# Side-chain swaps in a nanobody against N-acetylmuramoyl-L-alanine amidase

The starting design was a 118-residue nanobody (VHH) modelled against N-acetylmuramoyl-L-alanine amidase, an enzyme that cleaves bacterial cell wall peptidoglycan.

Target sequence, possibly a single domain of the enzyme: MTKQNFLIILGTAHLATTPGKCSPDKSLCEYQYSRSRINGIAGKLKKLGYNVVIDMVDSHPNASIKSSSPKTEQSRELQYRCKVVNDLCKRYGNSNCIYVSLHVDAAGSGSQWMNAGGWTAYTSKGKTKADTLAECLYDAAEVHLKSYAAYMEERKKLGMYSKAQKPFRTDTTDGDRDKEVDFYVLAHTACPAVLTENLFQDSKADVDFLLSNEGKEAIENLHVDGIRKYIDAL

Starting nanobody: QVQLVESGGGMVQPGGSLRLSCAASGFTIREYTLSWVRRAPGKGPEWVSTIFGGNGGTNYADSVKGRFTISRDNAKNTLYLQMNSLKPEDTALYYCAAFGGFPGHHHWGQGTQVTVSS

Folding the sequences together gives this model.
């Protein structure tokens, strides 16, 4: 596999106009956090010689997306992202592209701090290459979030996480309507696609980690290393 | 100098009530997440309750829900635990703790003894 023949497509999360996608104190908003990490990941991958495209850099809706209805605007946003990805897949070939969308999870409505936490990746059903990509991302997450895992165990003793909380979660589909909307890009893109949920925006302890320099580097490096591991094995 | 000093412990009969206080000095409790943790004889630490910094959301261990209430007074820089319907199994040394940020600066008090016995 040569780097010139492969395309990495990175997905940002939401728009500035998407309601309810921030921490309770507004110190972390998902659309900003995702774009900041995606820019860092893209920069690191380009420096390593990969072809990288971001599906939607601008945080404000363009004319084809804009709507006075937040639900309509979100639907148009997701359709636009899929069109960008699928047009690129037509040019490069489906097996020469991957799509990795970077999100931050929520346990509630965003009005209160909650006690969920941890890192998860989702794939479209029935796609073996997407599962392989997700496993590579899990492997990288276990390396780069090792200190986070220890930090979580300490914070459980203080009630900041539930006693049962795990730092890495698998098979966590629960029928949540908000997650099903985010999964639209997994179901409607032609290449192997993974959506990462990078800790919880309504966990005080997770947000403190995410906003730290160590946390920002860990999130970026797990994506860089997981993507590289997948491509190197092709 | 950062200090947390617990008070209000004592002996009480089953079904009784106590109110614990935790006076903080050297920092502003409003910005910190604050917890009560207890240690019963021969057991490790058990989390009791948390009040989150900023908006003041609260959380409780299942064993104390409906009986205990965590609160704070930011003007007095003091954390409280109101304990009602006390049981013998609530007997423990109760600590308050304050935590901020990542990797986190955390501060613990020396504890106050609560004994529930007939």
């Amino acid at each position: 596999m040569t780097k010139q023949n492969f395309l990495i497509i990175l997905g940002t999360a939401h728009l500035a106009t998407t309601p309810g996608k921030c921490s309770p104190d507004k110190s972390l908003c998902e659309y900003q956090y995702s774009r900041s990490r995606i820019n860092g990941i893209a920069g690191k991958l380009k420096k390593l010689g990969y072809n990288v495209v971001i599906d939607m850099v601008d945080s404000h809706p363009n004319a084809s997306i804009k709507s006075s209805s937040p639900k309509t605007e979100q639907s148009r946003e997701l359709q636009y992202r899929c069109k960008v990805v699928n047009d690129l897949c037509k040019r490069y070939g489906n097996s020469n592209c991957i799509y990795v969308s970077l999100h931050v999870d929520a346990a509630g409505s965003g009005s209160q701090w909650m006690n969920a936490g941890g890192w998860t990746a989702y794939t479209s059903k029935g796609k073996t290459k997407a599962d392989t990509l997700a496993e590579c991302l899990y492997d990288a997450a276990e390396v780069h979030l090792k200190s986070y895992a220890a930090y979580m165990e300490e914070r459980k003793k203080l009630g900041m996480y539930s006693k049962a909380q795990k730092p890495f979660r698998t098979d966590t589909t629960d029928g949540d309507r908000d997650k099903e909307v985010d999964f639209y890009v997994l179901a409607h893109t032609a290449c192997p696609a993974v959506l990462t949920e990078n800790l919880f925006q309504d966990s005080k302890a997770d947000v403190d980690f995410l906003l730290s320099n160590e946390g920002k580097e860990a999130i970026e490096n797990l994506h860089v290393d997981g993507i590289r591991k997948y491509i190197d094995a092709l | 100098q950062v200090q947390l000093v617990e008070s209000g412990g004592g002996m009480v009969q089953p079904g009784g009530s106590l109110r614990l206080s935790c006076a903080a000095s050297g920092f502003t409790i409003r910005e910190y997440t604050l917890s009560w943790v207890r240690r019963a004889p021969g057991k490790g630490p058990e989390w009791v309750s948390t009040i989150f910094g900023g908006n003041g959301g609260t959380n409780y261990a299942d064993s104390v829900k409906g009986r205990f209430t965590i609160s704070r007074d930011n003007a007095k820089n003091t954390l409280y635990l109101q304990m009602n319907s006390l049981k013998p199994e609530d007997t423990a040394l109760y600590y308050c703790a304050a935590f901020g940020g990542f990797p986190g600066h955390h501060h613990w008090g020396q504890g106050t003894q609560v004994t529930v016995s007939s």

Residues are numbered sequentially along each chain, not by an antibody scheme. All structures and binding effects here were computed, so they are plausible estimates and not measurements.

The nanobody sat around the end of a target helix, at Leu158. Its Ser35, Trp47 and Thr50 hydrogen-bonded to that leucine's backbone, while Trp47, Phe99 and Trp108 packed against the residue. Nearby, Thr33 of CDR1 and Phe52 of CDR2 met target Met160, and Phe102 of CDR3 reached a patch that included target Tyr151 and Phe209.

Each variant was built on, and compared with, the best design so far, called the template.

## Gly101Lys

Gly101 in CDR3, which only grazed target Tyr151, Arg155 and Asp208, was swapped for lysine. The calculation strongly disfavored this variant. It gave no reliable placement of the nanobody, so the lysine's contacts could not be read. The loop may have needed the small size or backbone freedom of glycine. The starting design remained the template.

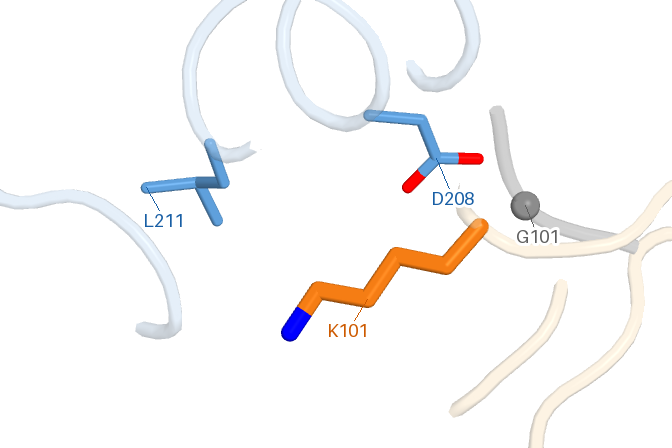
Gly101Lys near target Asp208 and Leu211, with the old side chain in gray, the new one in orange and target residues in blue. Throughout, dashed lines are the polar contacts of just the one model drawn; the discussion ignores those that don't recur across predictions.

## Phe102Ile/Pro103Glu

Two CDR3 neighbors changed together. Phe102 had rested against target Tyr151, Phe209, Ser212 and Glu214, and the backbone of Pro103 had hydrogen-bonded to target Arg155.

Predicted binding was far weaker, and the pair was dropped. The model could not settle on a bound arrangement. Losing an aromatic ring, freeing the proline's backbone or adding a negative charge near an acidic patch could each have contributed.

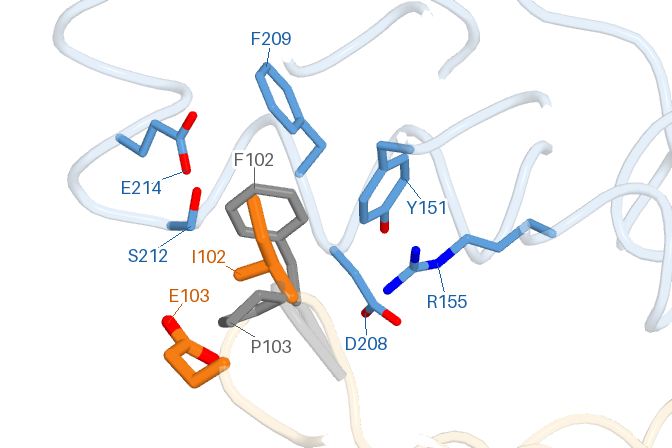
Phe102Ile/Pro103Glu with target Tyr151, Arg155, Asp208, Phe209, Ser212 and Glu214.

## Phe99Val

Phe99 in CDR3, whose ring lay against target Leu158, was shortened to valine. The variant scored far above the starting design and became the template.

Val99 kept the contact with Leu158 and also touched target Arg155. Elsewhere in the nanobody, Ser35 now packed against Leu158, and Gly104 gained a backbone hydrogen bond to Arg155. A smaller hydrophobic side chain probably let the surrounding residues settle closer to the helix.

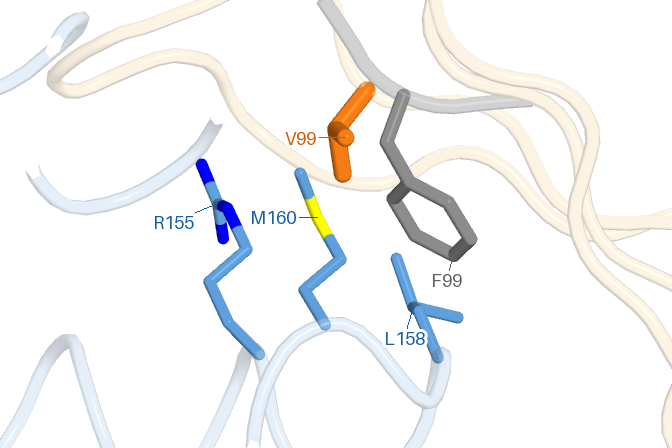
Phe99Val beside target Arg155, Leu158 and Met160.

## Gly101Val

In the new template, Gly101 made a backbone hydrogen bond to target Arg155. Swapping it for valine was predicted to impair binding, so glycine stayed.

Val101 leaned on target Asp208, but neither it nor binder Gly104 bonded to Arg155, and binder Phe102 lost a contact with Asp208. A new backbone bond from binder Gly100 to Arg155, and packing of binder His106 against target Leu158, apparently did not compensate. The branched side chain seems to have pushed the loop into a poorer arrangement.

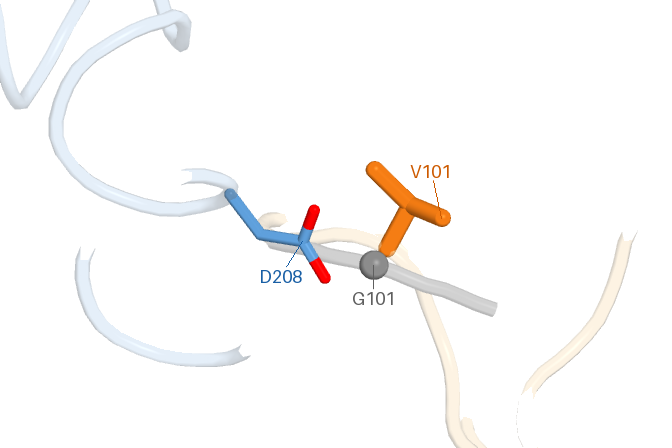
Gly101Val next to target Asp208.

## Thr33Leu

Leucine replaced Thr33, the CDR1 residue that touched target Met160. The modelled interaction got much weaker, and the swap was not kept. Leucine often pairs well with methionine, but here it may have been too large for the space. Without a dependable model of the complex, that remained a guess.

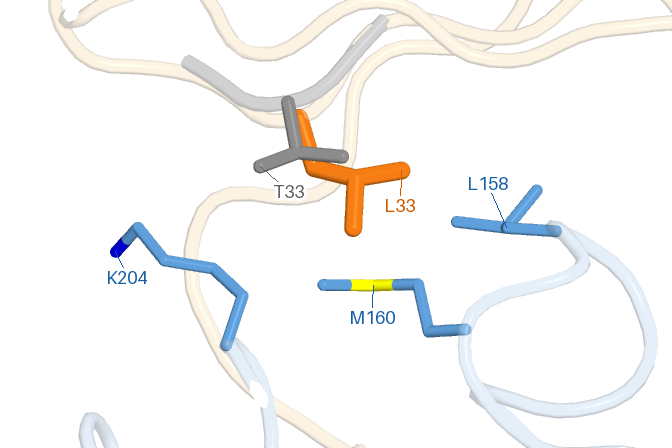
Thr33Leu overlaid on the template's pose, with target Leu158, Met160 and Lys204.

## Phe52Ile/Gly101Lys

This variant altered CDR2 and CDR3 at once. Phe52 had contacted target Trp113, Met160 and Lys204, while Gly101 had bonded through its backbone to target Arg155. The pair scored far below the template and was set aside.

Ile52 still reached Trp113 and Lys204 but no longer met Met160. Lys101 lay against target Asp208, the bonds from binder positions 101 and 104 to Arg155 disappeared, and binder Phe102 came away from Asp208. Because Gly101Lys had already fared badly alone, the cost of Phe52Ile, if any, could not be judged.

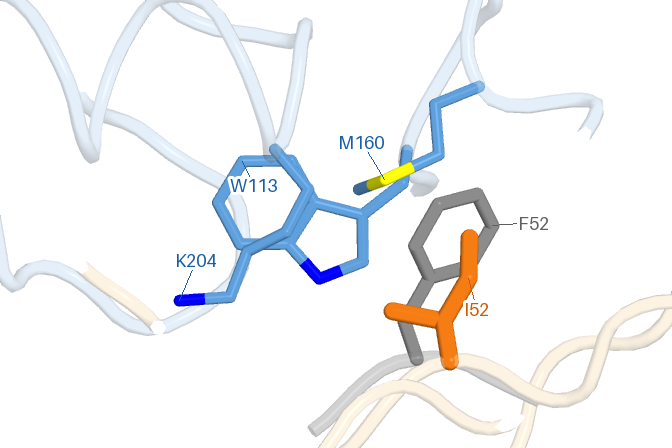
The Phe52Ile swap among target Trp113, Met160 and Lys204.

## Thr50Phe

Thr50 in CDR2, a hydrogen-bond partner of the target's Leu158 backbone, became phenylalanine. This swap was heavily disfavored by the calculation, leaving the template unchanged. No trustworthy binding geometry emerged. Backbone groups at the end of a helix often need polar partners, and phenylalanine probably removed one while crowding the site.

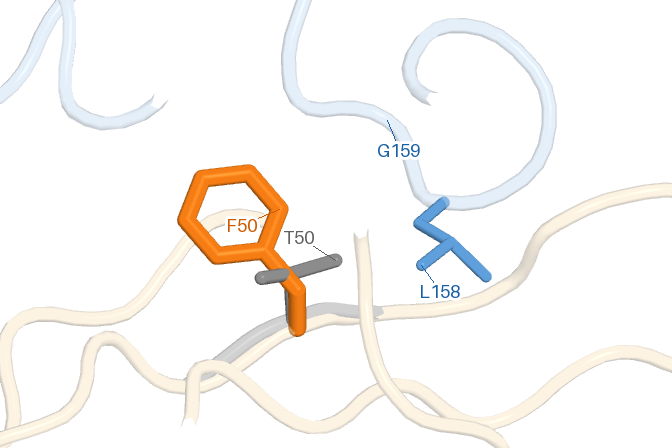
Thr50Phe superimposed on the template's pose, with target Leu158 and Gly159.

## Leu34Ser/Gly57Asp

Leu34 in CDR1 became serine and Gly57 in CDR2 became aspartate. Neither original residue had made a consistent contact with the target. Together the swaps were predicted to improve binding, and both joined Val99 in the template.

Asp57 nestled against target Gln112 and Trp113 and hydrogen-bonded to the Trp113 backbone, whereas Ser34 made no lasting contact. Extending the interface along this target loop was the likelier explanation, although neither swap was tested alone.

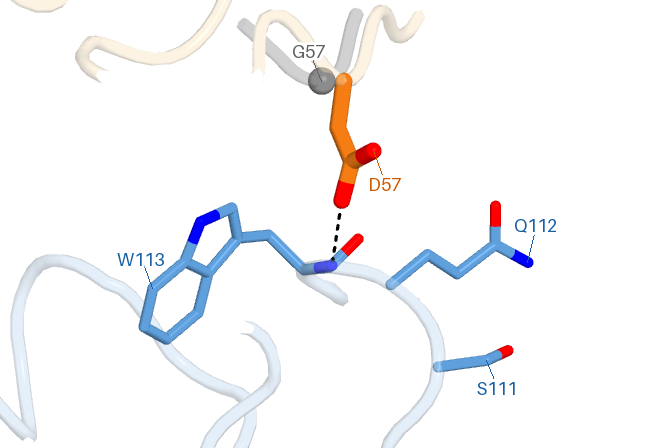
The Gly57Asp swap alongside target Ser111, Gln112 and Trp113.

## Gly101Glu/Pro103Gln

Both of these CDR3 positions had faced target Arg155, Gly101 with a backbone hydrogen bond and Pro103 with only a glancing touch. With glutamate and glutamine in their places, predicted binding was much weaker, and the template was retained.

Glu101 preserved the backbone bond and Gln103 added a hydrogen bond to target Glu214, so the contacts did not explain the result. Loop strain, or repulsion between Glu101 and target Asp208, may have played a part.

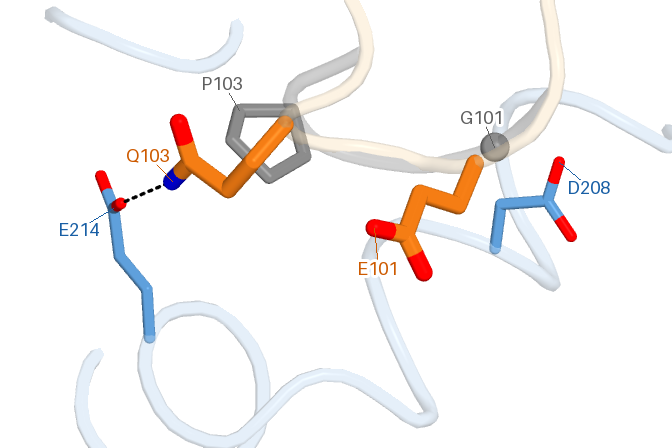
Gly101Glu/Pro103Gln with target Asp208 and Glu214.

## Gly101Lys on the updated template

Lysine again replaced Gly101, the backbone partner of target Arg155, this time in a nanobody carrying Ser34, Asp57 and Val99. The variant scored far below the template and was discarded.

Lys101 traded the Arg155 bond for contact with target Asp208. Binder Ala97, Pro103 and Trp108 gained packing against target Leu158, Tyr151 and Lys157, respectively. However, binder Phe102 left Tyr151, and binder Asp57 lost both its contact with target Gln112 and its bond to Trp113. Changes so widely spread suggested that the whole nanobody had shifted. A nearby opposite charge was evidently not enough to make lysine suitable.

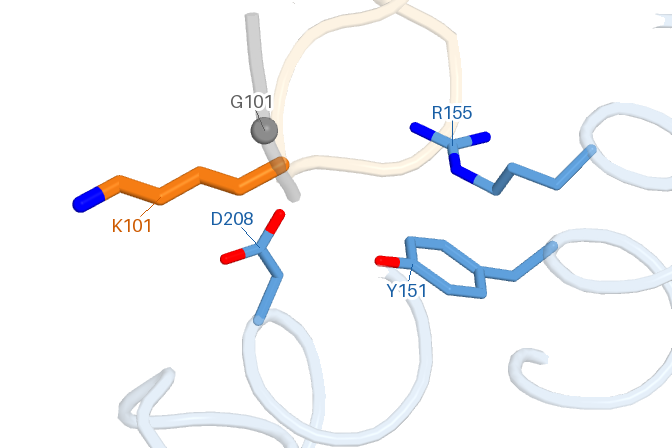
Gly101Lys with target Tyr151, Arg155 and Asp208.

## Val99Tyr

Val99, which sat against target Arg155 and Leu158, was swapped for tyrosine. The modelled interaction got weaker, and valine was kept.

Tyr99 retained both contacts, added packing against target Met160 and Asp208, and hydrogen-bonded to target Tyr151 and Asp208. Contacts alone would therefore have suggested a gain. Since phenylalanine had also done worse than valine, a ring here probably took up room that the nanobody needed to seat well.

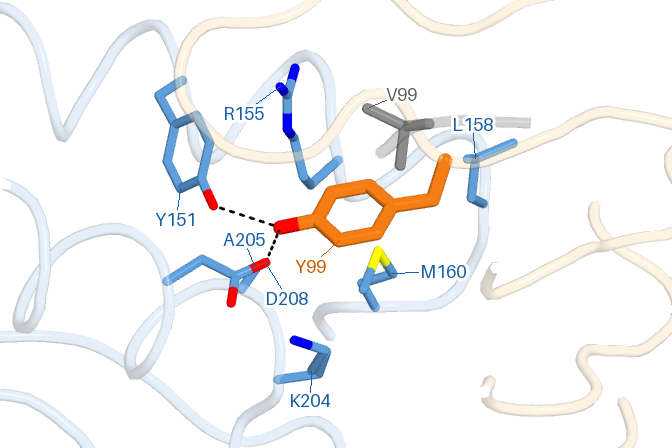
Val99Tyr amid target Tyr151, Arg155, Leu158, Met160, Lys204 and Asp208.

## Ala97Asp

At the base of CDR3, Ala97 had just brushed target Leu158. Aspartate in its place was predicted to impair binding severely and was not carried forward. The nanobody's position became too uncertain to assign contacts. A plausible cause was the cost of stripping water from a charged group beside a hydrophobic leucine.

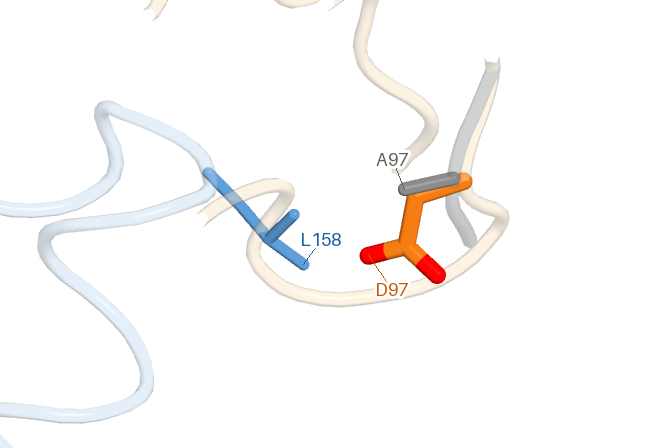
Ala97Asp laid onto the template's pose, near target Leu158.

## Gly53Asp

Gly53 in CDR2, in marginal contact with target Lys204, became aspartate. The calculation disfavored the swap, so the template stood.

Asp53 did form a salt bridge with Lys204, which left the loss unexplained by contacts. Surface salt bridges often yield little because water competes for both charges, and replacing glycine may also have strained the loop.

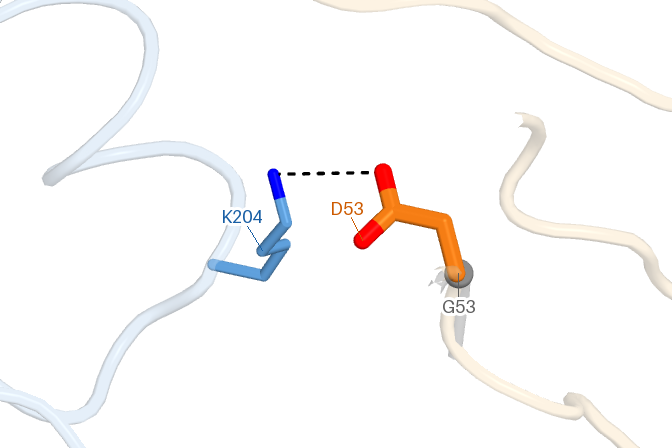
Gly53Asp beside target Lys204.

## His106Ile

His106 in CDR3 had lain against target Glu154 and Leu158 and was swapped for isoleucine. Predicted binding was stronger, and this variant became the template.

Ile106 touched the same residues, while binder Trp108 moved its contact from target Leu158 to Lys157. An aliphatic side chain may have matched the leucine and the nonpolar stem of the glutamate better than the polar histidine ring did.

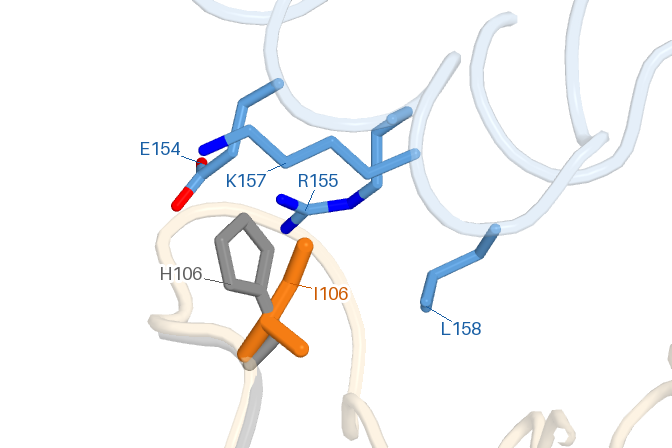
His106Ile with target Glu154, Arg155, Lys157 and Leu158.

## Leu34Ser/Gly57Asp/Phe99Val/His106Ile

The best design overall combined these four swaps. It scored far above the starting nanobody, and its interface was predicted with confidence.

Final nanobody: QVQLVESGGGMVQPGGSLRLSCAASGFTIREYTSSWVRRAPGKGPEWVSTIFGGNGDTNYADSVKGRFTISRDNAKNTLYLQMNSLKPEDTALYYCAAVGGFPGHIHWGQGTQVTVSS

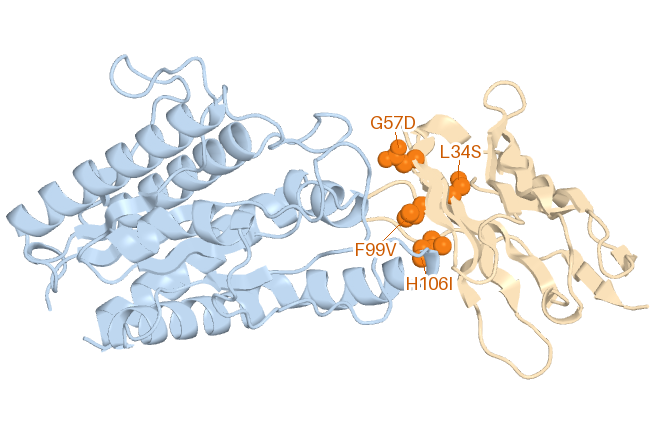
The whole final complex, with the target in pale blue, the nanobody in pale orange and side chains that differ from the start as orange spheres.

## What the predictions favored

The predictions favored a binder that enclosed target Leu158 without crowding it. Binder Ser35, Trp47 and Thr50 supplied hydrogen bonds to its backbone, and aliphatic side chains, Val99 and Ile106, packed against it. On one flank, Thr33 and Phe52 covered target Met160, while Asn55 and Asp57 hydrogen-bonded to target Trp113, with Asp57 tested only alongside Ser34. On the other, Gly101 and Gly104 offered backbone bonds to target Arg155, and aromatic Phe102 covered the patch around target Tyr151 and Phe209.

The calculations argued against extra bulk at binder positions 33 and 50, rings at 99, aspartate at 53 or 97, and the joint replacement of Phe102 and Pro103. Every variant that replaced Gly101 was disfavored. Overall, this target was predicted to prefer compact hydrophobic side chains, polar partners for its exposed backbone and glycine at 101, even over alternatives that made additional contacts.